# Mutating a nanobody against a bacterial CENP-V/GFA protein

The target is a bacterial CENP-V/GFA domain-containing protein.

Target sequence: MTEPNVRTGGCLCGAVRFSVPLDALHFSACHCAMCRRWGGGPMLAVDATAPVTWQGEDAIGRYRSSERAERCFCKHCGTSLFYYSIKKGQTVLNLGAFDDQDDFTMESQIFIDEKPPGYSFANETPTLTAADVYALYAADPS

Starting nanobody, numbered sequentially along the chain: QVQLVESGGGLVQAGGSLRLSCAASGSIAGFLMAGWYRQAPGKQRELVAAIFRRGRTDYADSVKGRFTLSRDNAKNTVYLQMNSLKPEDTAVYYCNVFLNGRYWGQGTQVTVSS

Predicted complex (target, then binder):
Amino acid sequence: MTEPNVRTGGCLCGAVRFSVPLDALHFSACHCAMCRRWGGGPMLAVDATAPVTWQGEDAIGRYRSSERAERCFCKHCGTSLFYYSIKKGQTVLNLGAFDDQDDFTMESQIFIDEKPPGYSFANETPTLTAADVYALYAADPS
Amino acid sequence: QVQLVESGGGLVQAGGSLRLSCAASGSIAGFLMAGWYRQAPGKQRELVAAIFRRGRTDYADSVKGRFTLSRDNAKNTVYLQMNSLKPEDTAVYYCNVFLNGRYWGQGTQVTVSS
């Protein structure tokens, strides 16, 4: 029997805080163009497998980046906090927003075919193309 | 160096079942990802099912509830159980394993007649 790991985090200024139980401490790197434009690099994405508990929710800014998604940030300090899938009701947290990141492991890289050639992660991970992601998730990748 | 050999393809009527096997020439116990892709005539190869090192399994929406991916580490084999087959499942099916690089099998034809 495994207890979930409750992990905490927040924005740079402290106006937004969160806690979330996680079944596993892993993340994906998303190389899609929208993630790179939004965060200045690949999104290191942690799927919330349970409801997130928020403090300072009124300080969360939301940008409707597509029909299916919002990109959410602190209105005061600009910290990119999470991606929200409207269709799935799924929160995907930025790894960098967690207080303690050391126990997380990169499990995969997605949208590898959209990655600019000028960088690569040294980690050995599986890679999935945009087409692979669309096949698995019925085309809600943005 | 690992070689992958698929078997279990063939002709089957709609509603039928097939079990694909992918035998590896060496240990795949250290895989980072293992799974199956398929390619229908005139289409791009698409991911059908994958299992990751930490146990996460993902299935394409088109096969969820019908296909089951499994592995037998003692036999160095990955399986795809395909139930309730439809003509749309007709394709060449490829085993894929990610270890210290990506490895592909030769493919096995699955044909589902109406």

Every structure and binding outcome described here was computed rather than measured.

## Trial 1: L32→D, T57→I, N100→K, R102→Y

Binder L32, in CDR1, lay against the target's E124–P126 loop segment. T57 in CDR2 had no lasting contact, while in CDR3 N100 grazed target E124 and R102 hydrogen-bonded to the backbone of target T127. Together, the mutations were predicted to improve binding and were carried forward.

D32 touched only P126, and the other three positions behaved as before. Binder F98 reached E124, while F52 lost P126. These shifts did not explain the gain, and no single mutation could be credited.

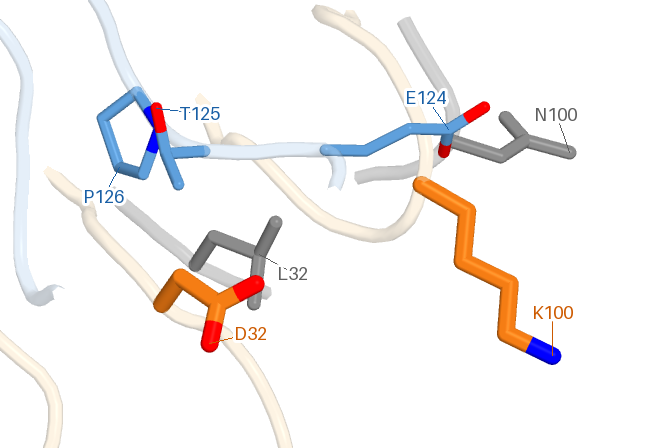
L32→D and N100→K beside target E124–P126, with old side chains gray, new ones orange and target residues blue. Each close-up shows one of several predicted models, with close polar atoms joined by dashes; the discussion ignores those that don't recur across predictions.

## Trial 2: F98→L

Binder F98, in CDR3, rested against target E124, T125 and P126. With leucine there, the modelled interaction became much weaker, and the nanobody could not be placed reliably. Leucine is hydrophobic too, so the ring's size or flatness probably mattered.

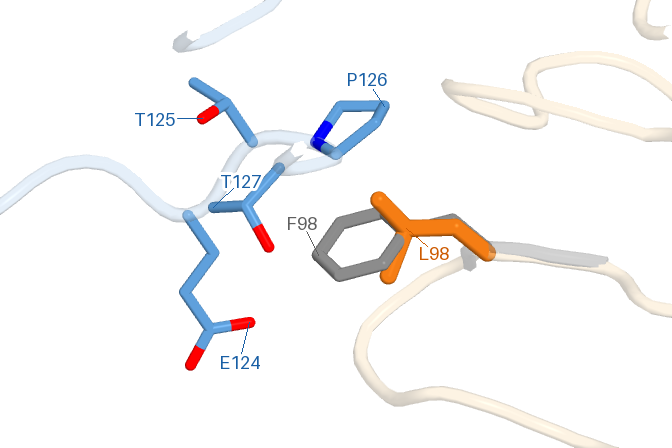
F98→L, overlaid on the earlier pose, near target E124–T127.

## Trial 3: R54→Y, R56→G, F98→P, K100→M

In CDR2, binder R54 touched target A24 and H26, and R56 formed a salt bridge with target E107. F98 covered target E124–P126, and K100 brushed E124. The variant was predicted to bind far worse, with no dependable pose. Losing the ring or the salt bridge could have been responsible, but their effects were inseparable.

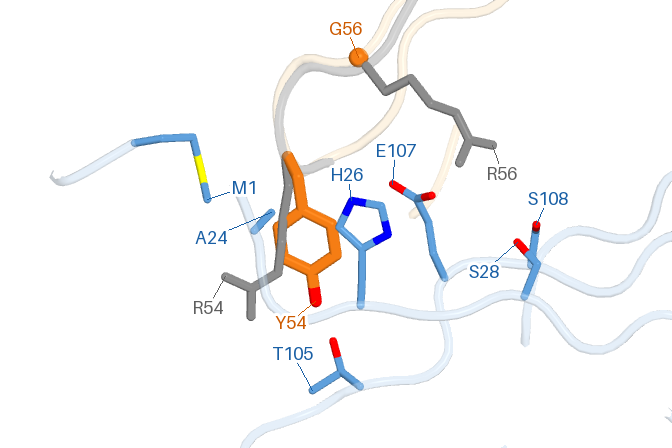
R54→Y and R56→G, overlaid on the earlier pose, near target A24, H26 and E107.

## Trial 4: F98→Y, Y102→F

Binder F98 lay along target E124–P126, and Y102 hydrogen-bonded to the target's T127 backbone. Predicted binding was essentially unchanged, and neither mutation was kept.

Y98 preserved the ring's contacts and added a hydrogen bond to the T125 backbone. F102 leaned on T127 without a hydrogen bond, and binder F52 regained P126. The bond gained may have offset the bond lost.

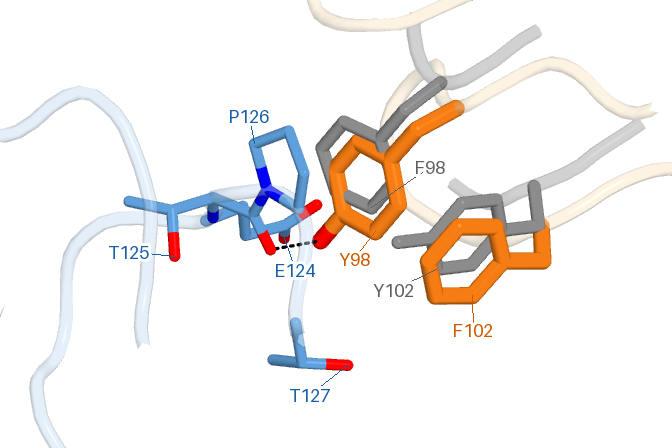
F98→Y and Y102→F beside target E124–T127.

## Trial 5: R54→S, F98→L, G101→N, Y102→W

Binder R54 met target A24 and H26, F98 met E124–P126, and Y102 bonded to the T127 backbone. G101, in CDR3, had no steady partner. The set was predicted to impair binding severely and left the pose uncertain. F98→L had done as much alone, so little could be learned about the others.

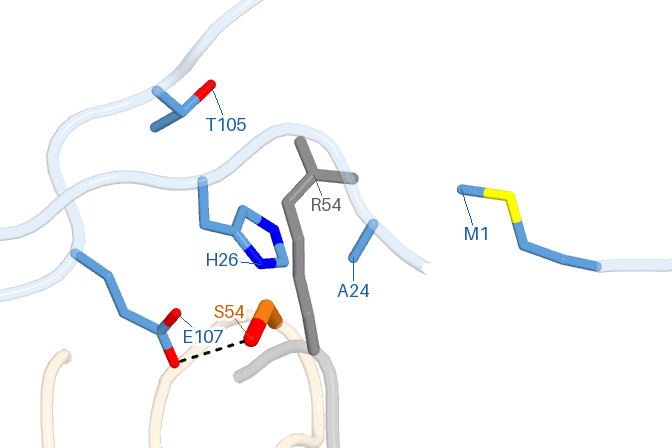
R54→S near target A24, H26 and E107.

## Trial 6: F98→Q

Glutamine replaced the binder's ring against target E124–P126. Predicted binding fell sharply, and no trustworthy complex emerged. An amide can form hydrogen bonds, but this flexible, polar side chain apparently could not substitute for a broad aromatic face.

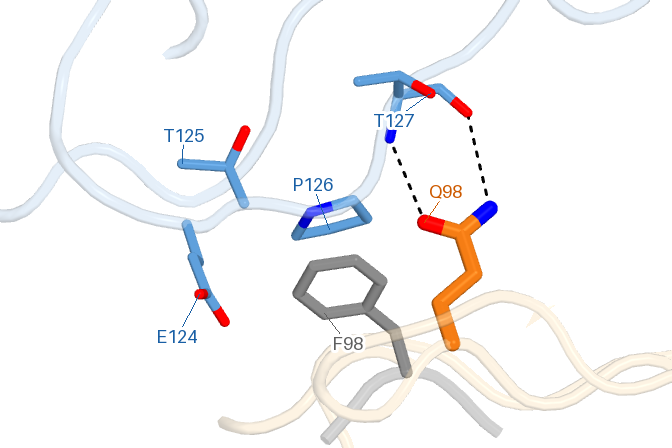
F98→Q beside target E124–T127.

## Trial 7: G30→D, M33→L

Both positions were in CDR1, where binder G30 had no persistent contact and M33 touched target P126. The modelled interaction grew stronger, making this the best design so far.

D30 stayed clear of the target, L33 kept P126, and binder F52 picked up target S108 and P126. Leucine may have fitted the proline more snugly, or replacing glycine may have steadied CDR1. Neither was tested alone.

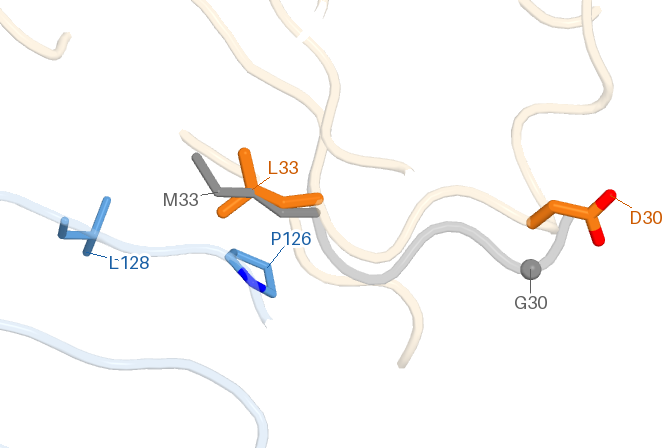
M33→L and G30→D, with target P126 and L128.

## Trial 8: F52→N, Y102→F

Binder F52, in CDR2, spanned target E107, S108 and P126, while Y102 bonded to the T127 backbone. This pair was predicted to bind much worse, and its placement was unreliable. Losing the ring at 52 was the likelier cause, since F102 had been tolerated in trial 4, although Y98 might have compensated there.

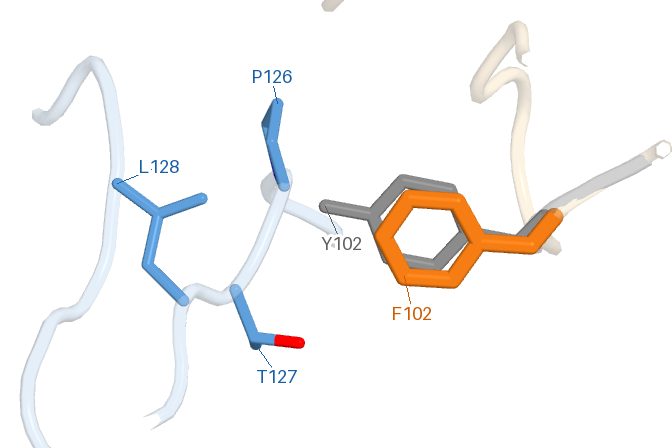
Y102→F, overlaid on the earlier pose, near target P126–L128.

## Trial 9: D58→Y, F98→P

Binder D58, in CDR2, sat against L136 in a target helix, and F98 against target E124–P126. The modelled interaction weakened greatly, leaving no credible pose. Proline removed the ring and constrained the backbone, which could have masked any effect of Y58.

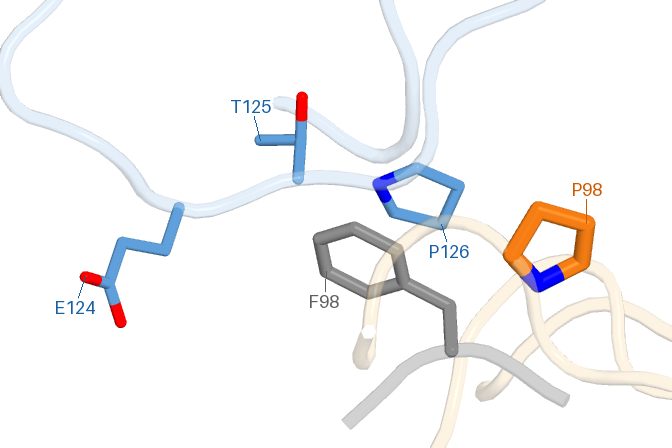
F98→P, overlaid on the earlier pose, near target E124–P126.

## Trial 10: R54→H

Binder R54 touched and hydrogen-bonded to H26 on a target strand. Histidine was predicted to bind about equally well, and arginine was retained. H54 contacted both H26 and target E107, with its hydrogen bond now going to E107. Exchanging one polar partner for another plausibly left the balance even.

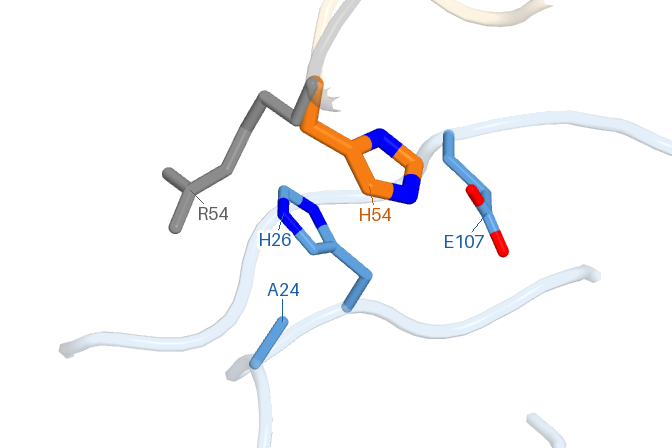
R54→H among target A24, H26 and E107.

## Trial 11: Y102→E

Binder Y102 was hydrogen-bonded to the backbone of target T127. Glutamate was predicted to impair binding. E102 made no lasting contact, binder F52 lost target P126, and K100 lost target E124. A carboxylate may have been unwelcome near the acidic E124, and it offered neither a hydrogen-bond donor nor a ring.

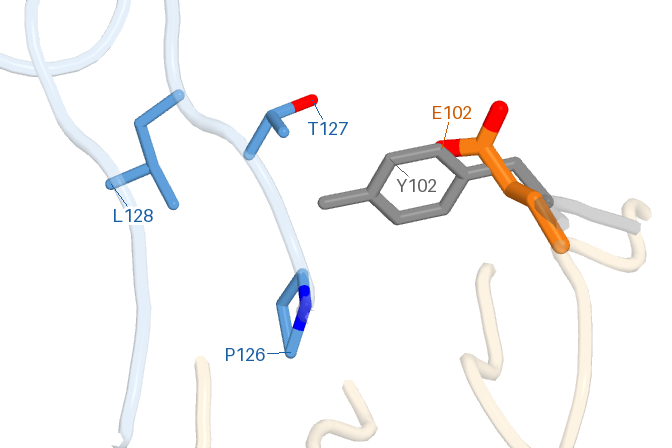
Y102→E near target P126–L128.

## Trial 12: D58→E, F98→L

Binder D58 contacted target L136, and F98 contacted target E124–P126. The variant was predicted to bind far worse and could not be positioned with confidence. F98→L was probably sufficient for this, leaving the longer acid at 58 unjudged.

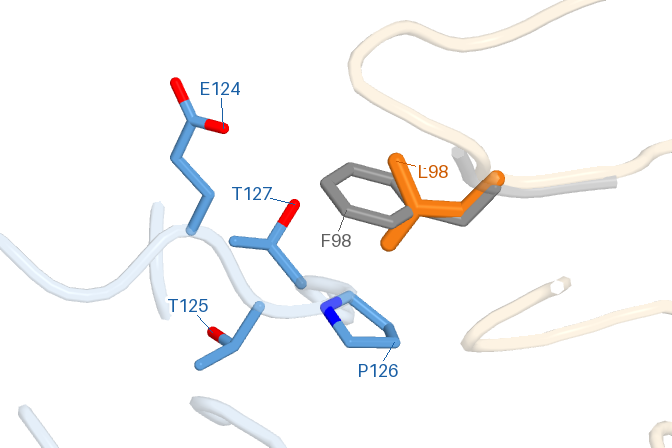
F98→L, overlaid on the earlier pose, beside target E124–T127.

## Trial 13: F98→L, Y102→I

Aliphatic side chains replaced the binder's rings at 98, against target E124–P126, and 102, bonded to the T127 backbone. The modelled interaction was much weaker, with no reliable arrangement. Isoleucine evidently did not rescue F98→L, though its own effect remained unknown.

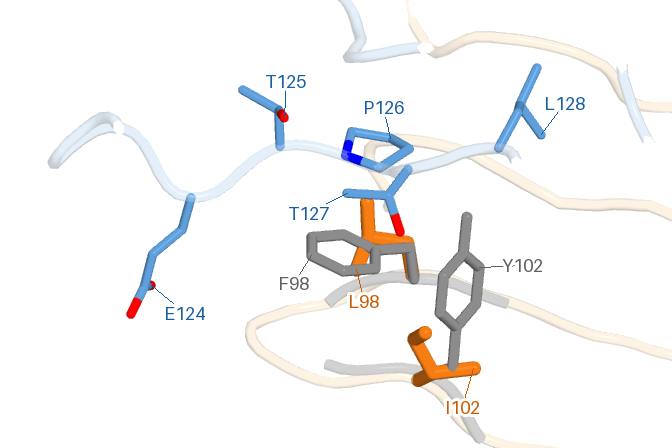
F98→L and Y102→I, overlaid on the earlier pose, along target E124–L128.

## Trial 14: R56→L, D58→I, F98→D, Y102→V

Binder R56 paired with target E107, D58 touched L136, F98 covered E124–P126, and Y102 bonded to T127. These mutations were predicted to impair binding heavily, and the pose became doubtful. The ring and salt bridge were gone, and D98 might have repelled E124, but no cause was isolated.

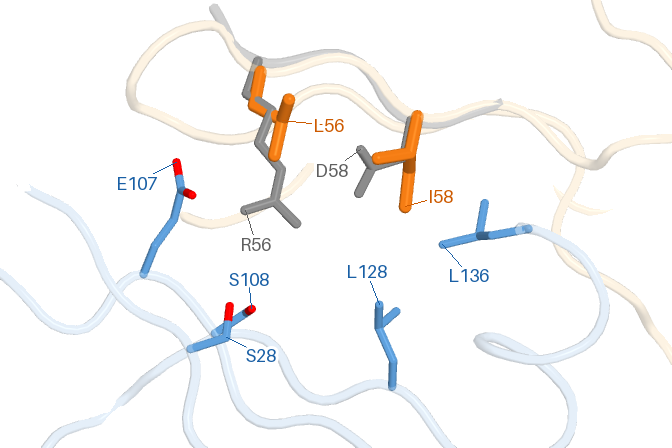
R56→L and D58→I, overlaid on the earlier pose, near target E107, S108, L128 and L136.

## Trial 15: F98→T

Threonine took the place of the binder's phenylalanine against target E124–P126. Binding was predicted to be far worse, and no convincing complex formed. Like leucine and glutamine, threonine presumably could not cover the loop as an aromatic ring did.

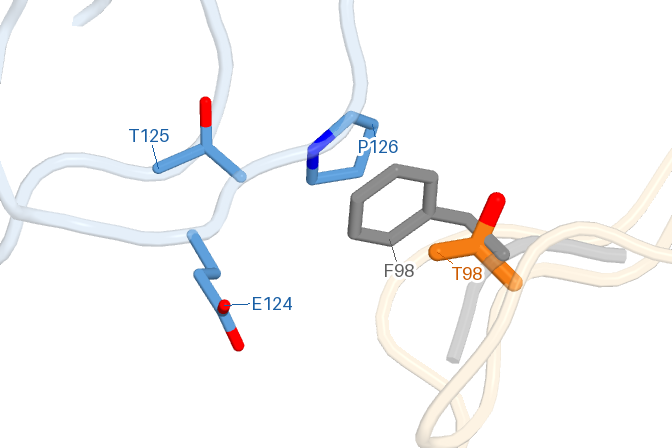
F98→T, overlaid on the earlier pose, beside target E124–P126.

## Trial 16: D32→S, Y59→F, K100→N, Y102→L

Binder D32 touched target P126, Y59 in CDR2 skimmed L136, K100 lay against E124, and Y102 bonded to T127. The modelled interaction weakened drastically, and the placement was uncertain even with F98 intact. Disturbing several contacts along the same target loop may have been responsible, but no single mutation could be blamed.

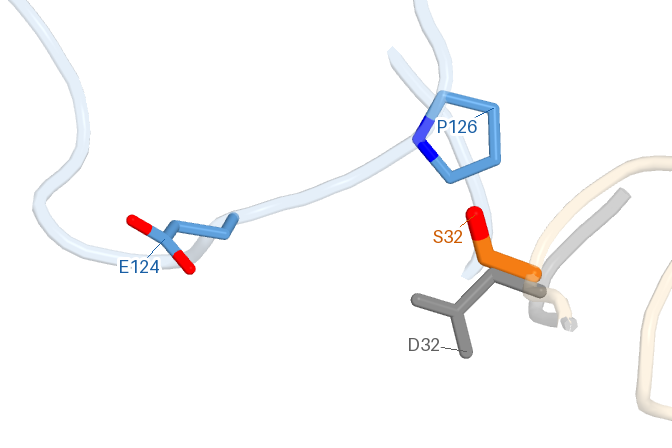
D32→S, overlaid on the earlier pose, near target E124 and P126.

## Trial 17: D58→L

Binder D58 rested its charged side chain against the hydrophobic target L136. Leucine was predicted to improve binding, and this became the best design so far. L58 touched the same residue, so the gain probably came from better-matched chemistry: leucine buries nonpolar surface without the cost of stripping water from a carboxylate.

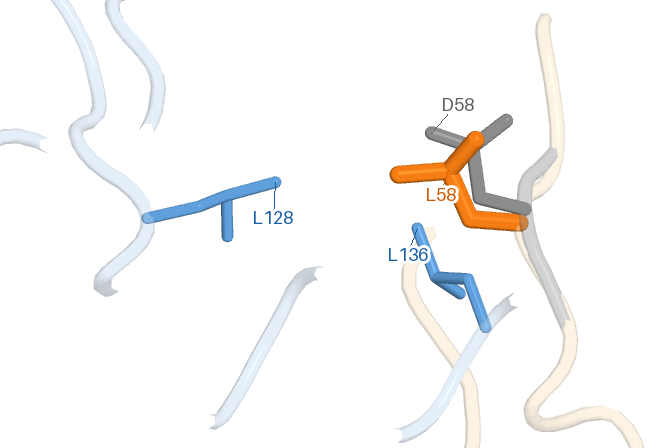
D58→L beside target L128 and L136.

## Trial 18: D32→V

Binder D32 lay against target P126. With valine, the nanobody was predicted to bind much worse and had no dependable pose. Hydrophobicity alone was an unlikely cause, because the starting leucine had been accommodated. Valine branches closer to the backbone than leucine or aspartate and may have distorted CDR1.

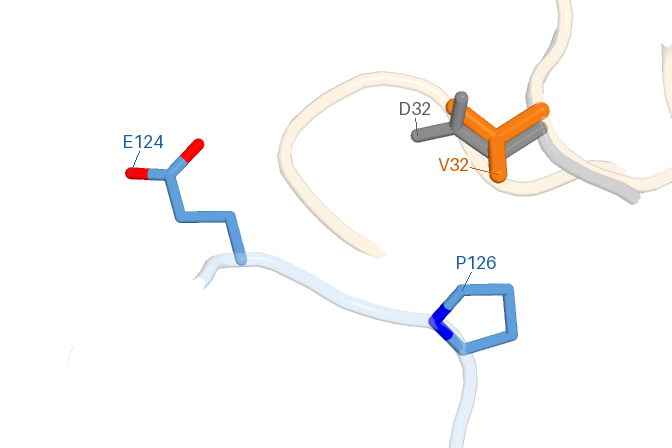
D32→V near target E124 and P126.

## The resulting design

The best design overall came from trial 17 and carried G30→D, L32→D, M33→L, T57→I, D58→L, N100→K and R102→Y. It was predicted to bind far better than the starting nanobody, with moderate confidence in the modelled interface.

Final sequence: QVQLVESGGGLVQAGGSLRLSCAASGSIADFDLAGWYRQAPGKQRELVAAIFRRGRILYADSVKGRFTLSRDNAKNTVYLQMNSLKPEDTAVYYCNVFLKGYYWGQGTQVTVSS

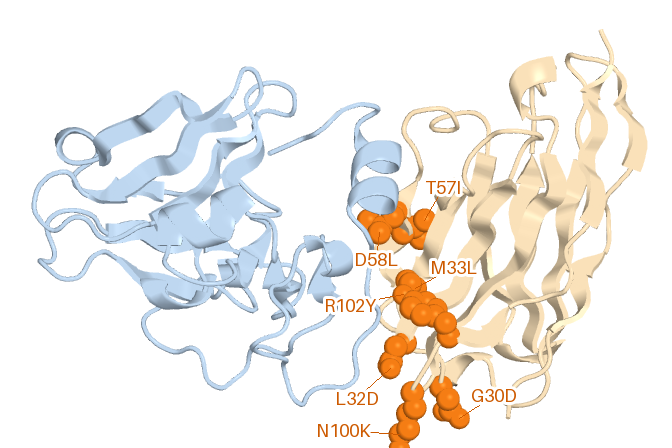
The final complex, with the target pale blue, the binder pale orange and side chains differing from the start as orange spheres.

## What the predictions favor for this target

Along the target's E124–T127 loop, the predictions favored an aromatic ring at binder position 98, phenylalanine or possibly tyrosine. Binder D32, L33 and F52 gathered around P126, K100 met E124, and Y102 hydrogen-bonded to the T127 backbone.

Around target H26 and E107, the models favored hydrogen-bond donors, with arginine or histidine at binder position 54. R56 supplied a salt bridge to E107, and the F52 ring reached E107 and S108, although neither was mutated alone.

At the target helix, leucine was preferred over aspartate at binder position 58, facing L136. The framework also contributed through residues that were never varied: binder Y37 and L47 met D132, L47 also touched L136, and A60 and D61 met A135.

The predictions argued against non-aromatic residues at binder position 98, valine at 32 and glutamate at 102, and more tentatively against removing the ring at 52.